Student: The target is mycoredoxin Mrx1.

Target sequence: MTNAALTMYTTSWCGYCFRLKTALKAQGIAYDEVDIEQDSAAADFVSSVNGGNRTVPTVKFADGSTMTNPSASEVKAKLTG

Starting antibody Fv: VH: EVKLEESGGGLVQPGGSMKLSCAASGFSFSKFRMDWVRQSPEKGLEWVAEIQPKPRNYAIHYAESVKGRFTVSRDDSKSSVYLQMNSLRAEDTGIYYCSGIVFFYWGQGTLVTVSA VL: QVVLTQSPGIMSASPGEKVTITCSASSSVGKMYWFQQKPGTSPKLWIYSTDDLASGVPARFRGSGSGTSYSLTISRMEAEDAATYYCQQEDYYPITFGGGTKLEIK

Predicted starting complex, target first:
Amino acid sequence: MTNAALTMYTTSWCGYCFRLKTALKAQGIAYDEVDIEQDSAAADFVSSVNGGNRTVPTVKFADGSTMTNPSASEVKAKLTG
Amino acid sequence: EVKLEESGGGLVQPGGSMKLSCAASGFSFSKFRMDWVRQSPEKGLEWVAEIQPKPRNYAIHYAESVKGRFTVSRDDSKSSVYLQMNSLRAEDTGIYYCSGIVFFYWGQGTLVTVSA
Amino acid sequence: QVVLTQSPGIMSASPGEKVTITCSASSSVGKMYWFQQKPGTSPKLWIYSTDDLASGVPARFRGSGSGTSYSLTISRMEAEDAATYYCQQEDYYPITFGGGTKLEIK
């Protein structure tokens, strides 16, 4: 399968990422996951949209917009809006 | 299956000391933040302390009411988190819970009673 | 610190009734969390990030709100929903909980 409409930037030790992934899966929302510790360009991107901080989870939509630490309901609303 | 199991509670006199332990299994303990939360009839649920994992340099935060008296620590090789409680007061009485992955998992709690 | 005030402190509801529990924050927070606790058990994460139901939580539960005003709603009360519910914020240290709402079945 190719890319989902949604990219989630994470780290393997991020508890908030764990909670968001759990919520998205429960709602059947697919996403590509990028571990920013394994991808320096992704880390730079996350930093660029978070005022210089590597804040995770950060979600990027197909239109290029982002949300930082959203609820799954906020993500769903964006995808369906 | 995730398990968190607290131990070490009991009766202690005011001014005394006690060390609580929490053994974890069923998840990648060393990757995640751990917290202590206590509960009493008078104050309800009260956050006590957090300890971050190694990638966050094991950073620690305490509730103001316990700062200077309580020390949280962790041993990732034993998948365990600890709470050293010194200079105990009657208002420290309660059930102490260990919690993992930002309150996603909770143990059953261990009772601490501080009474003369 | 952010003080969370829950209302009501205690309430009863008949099966099928709509239940609303409120949580008022002393200053604005971005997200609210809710825990369910039954006697003799530990709290369970029930609603996270204001409106995301935890695994196994029935669809009759809903979380909502923003800023200083948040709520947990049960569209149709069931006997198994009798419990104490706590709101919690973690946007600011110290992390704080509300005083709880004890929900009883009539």

Tutor: Every structure and binding outcome we discuss is computed rather than measured.

Student: Numbering each chain sequentially, the first variant changes heavy serine 28 to threonine, light lysine 31 to tyrosine, light glutamate 90 to threonine and light isoleucine 95 to valine. Only light Lys31 and Glu90 make steady contacts, the former with target Glu74, the latter with target Tyr16 and Arg19. How does the interaction change?

Tutor: It is predicted to be greatly diminished, with no reliable pose. Removing two salt bridges is a plausible cause, though no substitution is isolated. The start remains the working design.

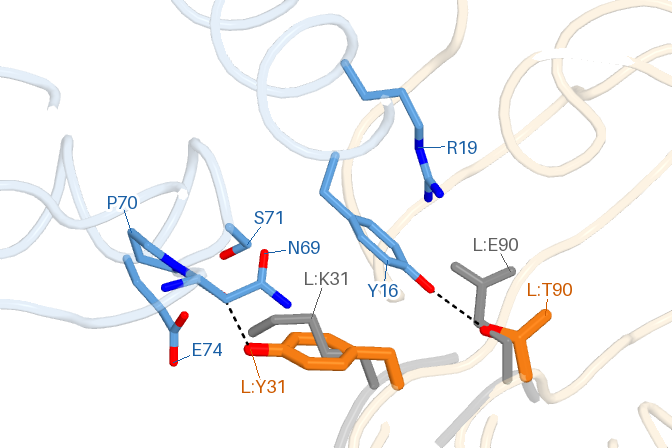
Light lysine 31 to tyrosine and glutamate 90 to threonine near target Tyr16, Arg19 and Glu74, with old side chains gray, new ones orange and target residues blue. Here and below, any dashes link polar atoms that lie close in one sampled model; the discussion ignores those that don't recur across predictions.

Student: Heavy Phe32 rests against target Trp13, Cys14 and Gly15. Does changing phenylalanine 32 to leucine undermine the working design?

Tutor: Yes, predicted binding weakens. Leucine keeps only the Trp13 contact, suggesting that covering this patch takes a broad ring.

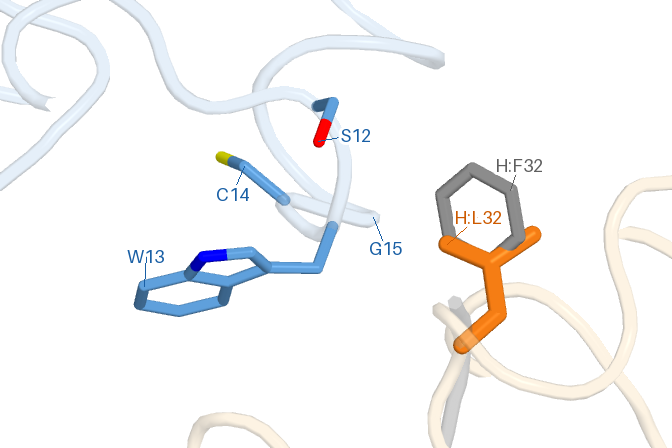
Heavy phenylalanine 32 to leucine beside target Trp13, Cys14 and Gly15.

Student: Take heavy phenylalanine 32 to tyrosine instead, with light glycine 30 to arginine, lysine 31 to tyrosine and glutamate 90 to threonine. Only the glycine lacks a steady contact. Does this tend to improve or spoil binding?

Tutor: It spoils predicted binding badly, leaving no trustworthy pose. The same two salt-bridging side chains are removed again, so I cannot judge heavy Tyr32 separately.

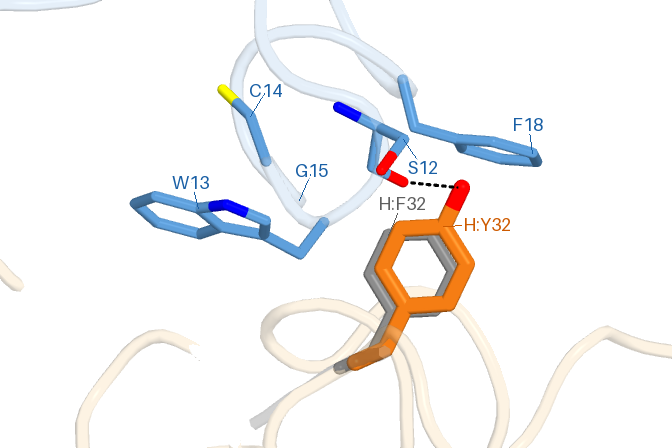
Heavy phenylalanine 32 to tyrosine near target Trp13, Cys14, Gly15 and Phe18.

Student: Heavy Tyr105 just grazes target Phe18. If we change tyrosine 105 to arginine, do we lose affinity?

Tutor: Yes, predicted affinity falls sharply, and the pose becomes uncertain. So faint a contact does not explain that; perhaps the ring supports the CDR-H3 loop.

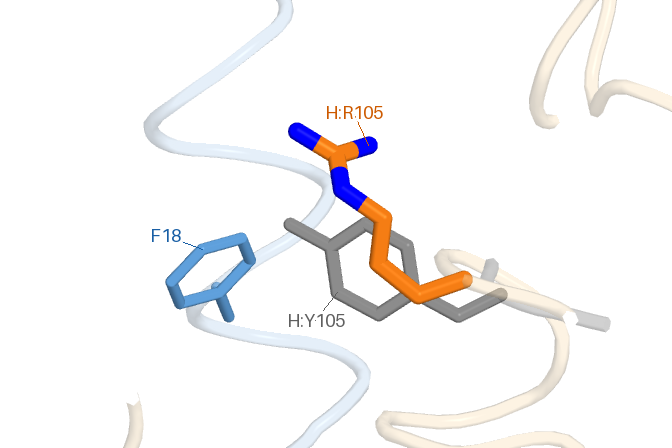
Heavy tyrosine 105 to arginine beside target Phe18.

Student: Next come heavy lysine 31 to tyrosine, arginine 56 to methionine and valine 102 to aspartate, plus light tyrosine 33 to aspartate. On the target, the lysine touches Ser12 and Trp13, the arginine Trp13, and the valine Gly15, Tyr16 and Arg19, while the tyrosine hydrogen-bonds to Arg19. Does binding improve?

Tutor: No, it is predicted to be far worse, without a dependable pose. Burying a charge at heavy 102 may be costly, but four simultaneous substitutions leave the cause open.

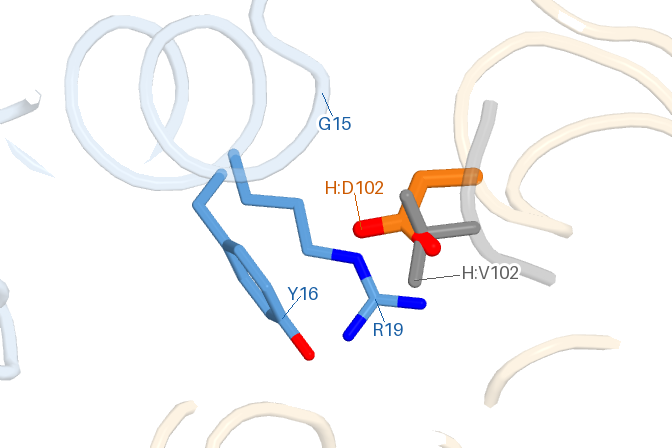
Heavy valine 102 to aspartate among target Gly15, Tyr16 and Arg19.

Student: Besides that packing, heavy Val102 hydrogen-bonds to target Arg19 through its own backbone. How does valine 102 to isoleucine alter the interaction?

Tutor: The modelled interaction is enhanced, and this becomes the working design. Isoleucine keeps the same contacts, and light Asp51 gains packing against target Ser73. The extra carbon probably fills the space more snugly.

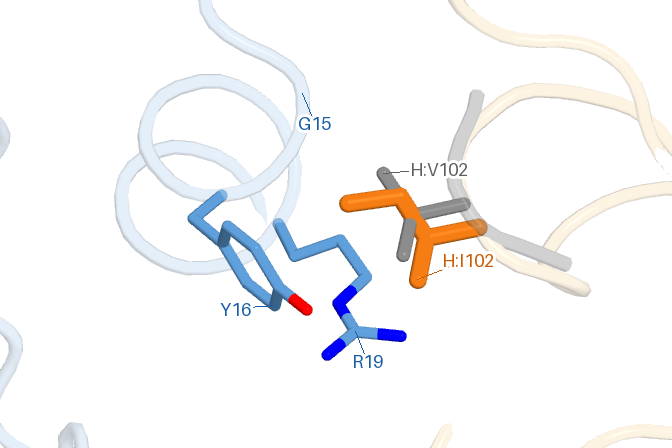
Heavy valine 102 to isoleucine among target Gly15, Tyr16 and Arg19.

Student: Light Asp51 hydrogen-bonds to target Ser71 and Ser73. Does aspartate 51 to tryptophan undermine what we have?

Tutor: No, it is predicted to build on it, and we keep it. Tryptophan lies against target Ser71, Ser73 and Glu74, and light Lys31 now touches Ser71. The broad ring apparently outweighs losing both those hydrogen bonds and light Glu90's contacts with target Tyr16.

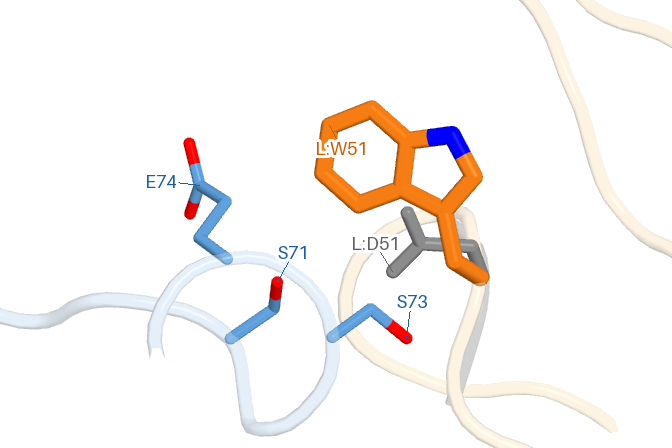
Light aspartate 51 to tryptophan beside target Ser71, Ser73 and Glu74.

Student: Light Asp91 has no lasting target contact. Does aspartate 91 to glutamate help or spoil binding?

Tutor: Neither, it seems from the prediction, so aspartate stays. Glutamate keeps the charge and likewise makes no steady contact, which probably explains it.

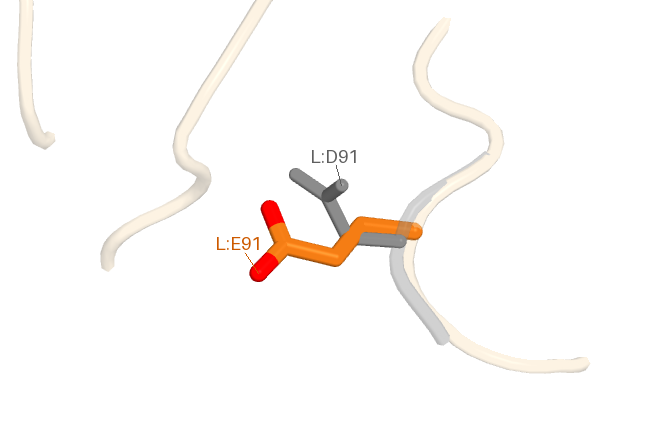
Light aspartate 91 to glutamate, with no target residue close enough to draw.

Student: Heavy Ile101 touches target Gly15 and Phe18. If we change isoleucine 101 to valine, do we lose affinity?

Tutor: No, predicted affinity is roughly kept, and the working design is unchanged. Valine touches only Phe18, and light Lys31 leaves target Ser71, so the lost contacts appear dispensable.

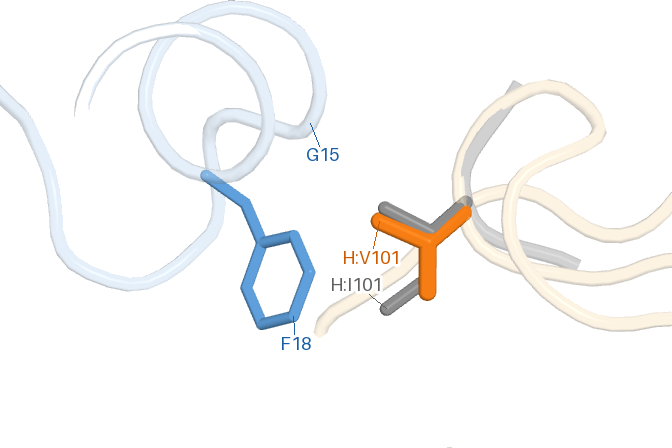
Heavy isoleucine 101 to valine near target Gly15 and Phe18.

Student: Now combine heavy isoleucine 101 to valine and light aspartate 91 to glutamate with heavy arginine 33 to glutamine and light isoleucine 95 to valine. The arginine brushes target Tyr16, and light Ile95 has no steady contact. Does binding improve?

Tutor: Yes, predicted binding improves, and all four carry forward. Heavy Val101 touches target Phe18 and the others make no steady contact, so contacts do not explain the gain. Removing a positive charge near a patch bearing target Arg19 might help, but that is conjecture.

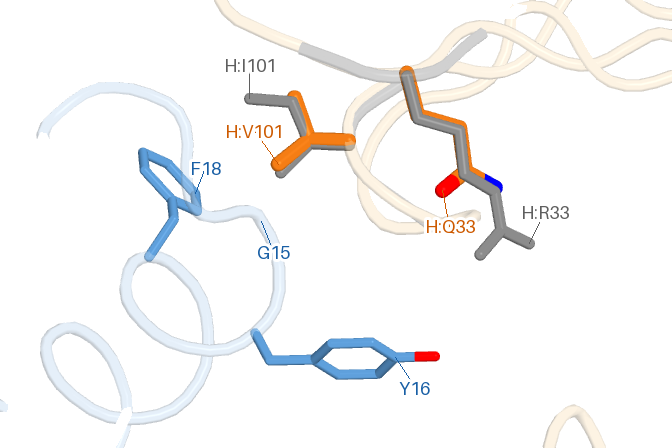
Heavy isoleucine 101 to valine and arginine 33 to glutamine near target Gly15, Tyr16 and Phe18.

Student: Heavy Arg56 leans on target Trp13, and heavy Val101 on target Phe18. How do arginine 56 to leucine and valine 101 to isoleucine alter the interaction?

Tutor: They leave the computed interaction about the same, and neither is adopted. Leucine still meets Trp13, and isoleucine regains target Gly15. Heavy 56 seemingly contributes packing more than charge.

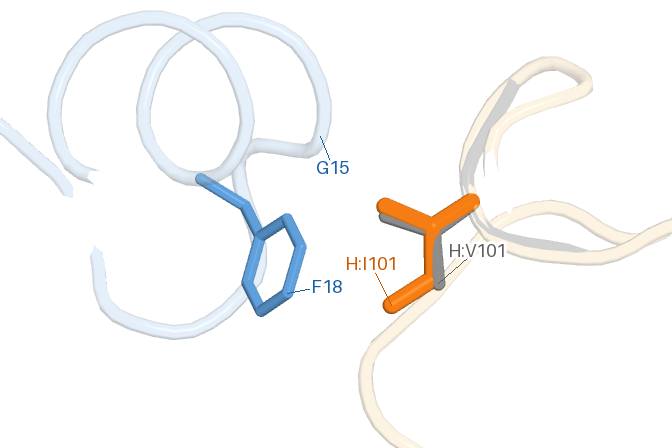
Heavy valine 101 to isoleucine near target Gly15 and Phe18.

Student: Light Tyr33 touches and hydrogen-bonds to target Arg19. Light Tyr48, in the framework, touches target Arg19 and Ala23, hydrogen-bonding to the latter's backbone. Do tyrosine 33 to aspartate and tyrosine 48 to phenylalanine undermine the working design?

Tutor: No, they are predicted to strengthen binding, and both are kept. Light Asp33 takes over the Arg19 salt bridge from light Glu90, which regains target Tyr16. Light Phe48 keeps the packing without the hydrogen bond. Better charge pairing is plausible, though neither substitution is isolated. This also suggests that light Asp33 alone does not explain the earlier poor variant containing it.

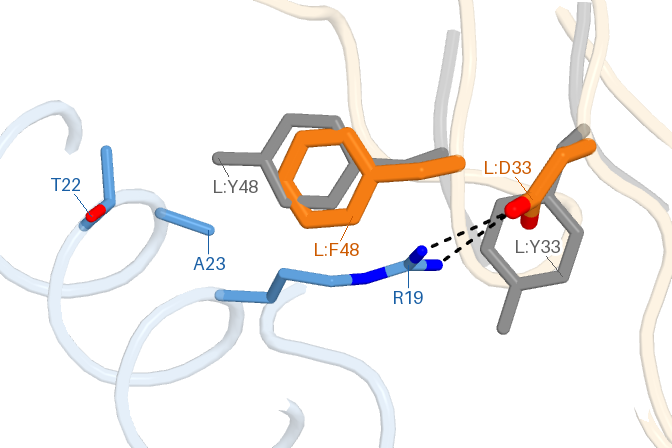
Light tyrosine 48 to phenylalanine and tyrosine 33 to aspartate near target Arg19, Thr22 and Ala23.

Student: Consider heavy phenylalanine 32 to leucine, proline 55 to lysine and valine 101 to glycine, with light glutamate 90 to aspartate. On the target, the phenylalanine now covers Trp13 through Gly15 plus Phe18, the proline touches Trp13, the valine Phe18 and the glutamate Tyr16. Does this tend to improve or spoil binding?

Tutor: It tends to spoil predicted binding, so we drop it. Heavy Lys55 and light Asp90 gain salt bridges to target Glu37 and Arg19, respectively. However, heavy Leu32 keeps only Phe18, heavy Gly101 hardly reaches the target, heavy Lys31 loses its contacts, and light Asp52 leaves target Ala23. The new charge pairs apparently cannot repay the lost packing.

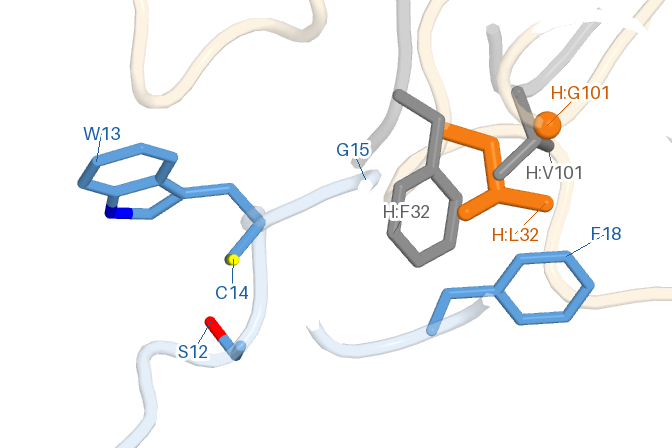
Heavy phenylalanine 32 to leucine and valine 101 to glycine near target Trp13, Gly15 and Phe18.

Student: Heavy Phe104 sits against target Phe18, Arg19 and Thr22. Light Asp52 touches target Ala23, Ser71 and Ala72, and hydrogen-bonds to the Ala72 and Ser73 backbone and the Ser73 side chain. Do phenylalanine 104 to isoleucine and aspartate 52 to asparagine cost affinity?

Tutor: Yes, predicted affinity falls steeply. Isoleucine misses Thr22, asparagine loses the Ser73 bonds, and light Lys31 and Ser49 lose contacts too, including the salt bridge to target Glu74. Aspartate's charge probably suits the exposed backbone amides where this target helix begins, but either substitution could be responsible.

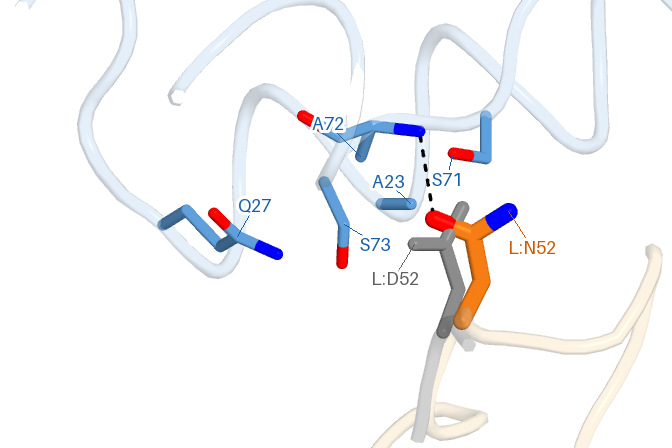
Light aspartate 52 to asparagine near target Ala23, Ser71, Ala72 and Ser73.

Student: With light Asp52 holding that helix and heavy Arg56 against target Trp13, does pairing aspartate 52 to tyrosine with arginine 56 to leucine improve binding?

Tutor: No, modelled binding is far worse, and no convincing pose emerges. Since heavy Leu56 is tolerated in an earlier variant, suspicion falls on the bulky tyrosine, which probably cannot reproduce aspartate's hydrogen bonds.

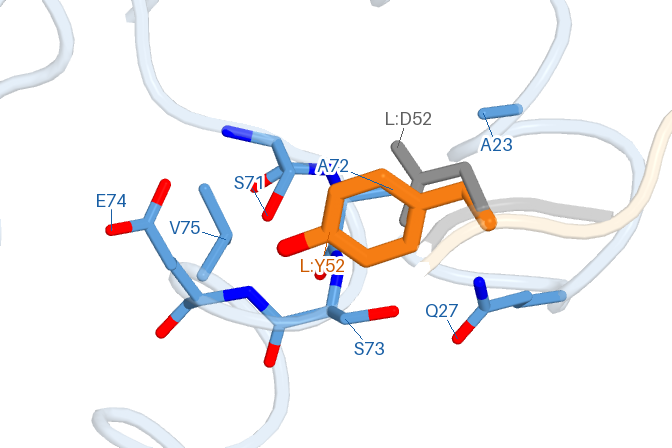
Light aspartate 52 to tyrosine, laid onto the earlier design's pose, near target Ala23, Ser71, Ala72 and Ser73.

Student: Which design is best overall?

Tutor: The one carrying heavy Gln33, Val101 and Ile102 with light Asp33, Phe48, Trp51, Glu91 and Val95. It is predicted to bind far better than the start, with a confidently modelled interface.

Final sequence: VH: EVKLEESGGGLVQPGGSMKLSCAASGFSFSKFQMDWVRQSPEKGLEWVAEIQPKPRNYAIHYAESVKGRFTVSRDDSKSSVYLQMNSLRAEDTGIYYCSGVIFFYWGQGTLVTVSA VL: QVVLTQSPGIMSASPGEKVTITCSASSSVGKMDWFQQKPGTSPKLWIFSTWDLASGVPARFRGSGSGTSYSLTISRMEAEDAATYYCQQEEYYPVTFGGGTKLEIK

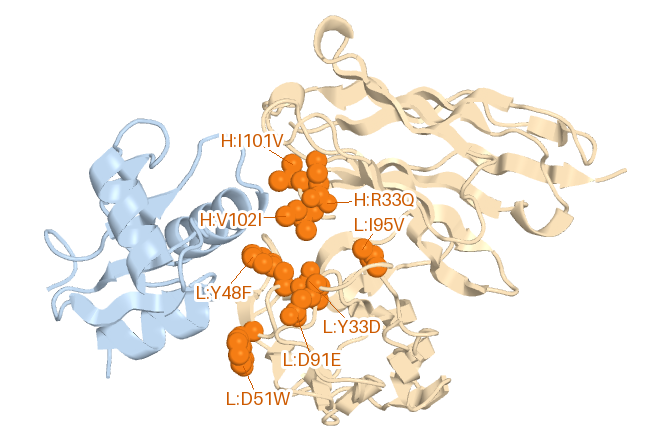
The whole final complex, with the target pale blue, the binder pale orange and side chains that differ from the start as orange spheres.

Student: What does this target want from a binder?

Tutor: The predictions favor nonpolar cover from target Trp13 to Thr22: phenylalanine at heavy 32 and probably 104, valine or isoleucine at heavy 101, isoleucine at heavy 102 and tyrosine at heavy 105. On the light chain, they favor Trp51 across target Ser71, Ser73 and Glu74, and accept Phe48 against target Arg19 and Ala23.

Combined substitutions also point to matched polar partners: light Asp33 for target Arg19, light Glu90 for target Tyr16, light Lys31 for target Glu74, and light Asp52 for target Ala72 and Ser73. The predictions argue against leucine at heavy 32 and arginine at heavy 105 and, less directly, against glycine at heavy 101, a charge at heavy 102, or neutralizing light 31, 52 and 90.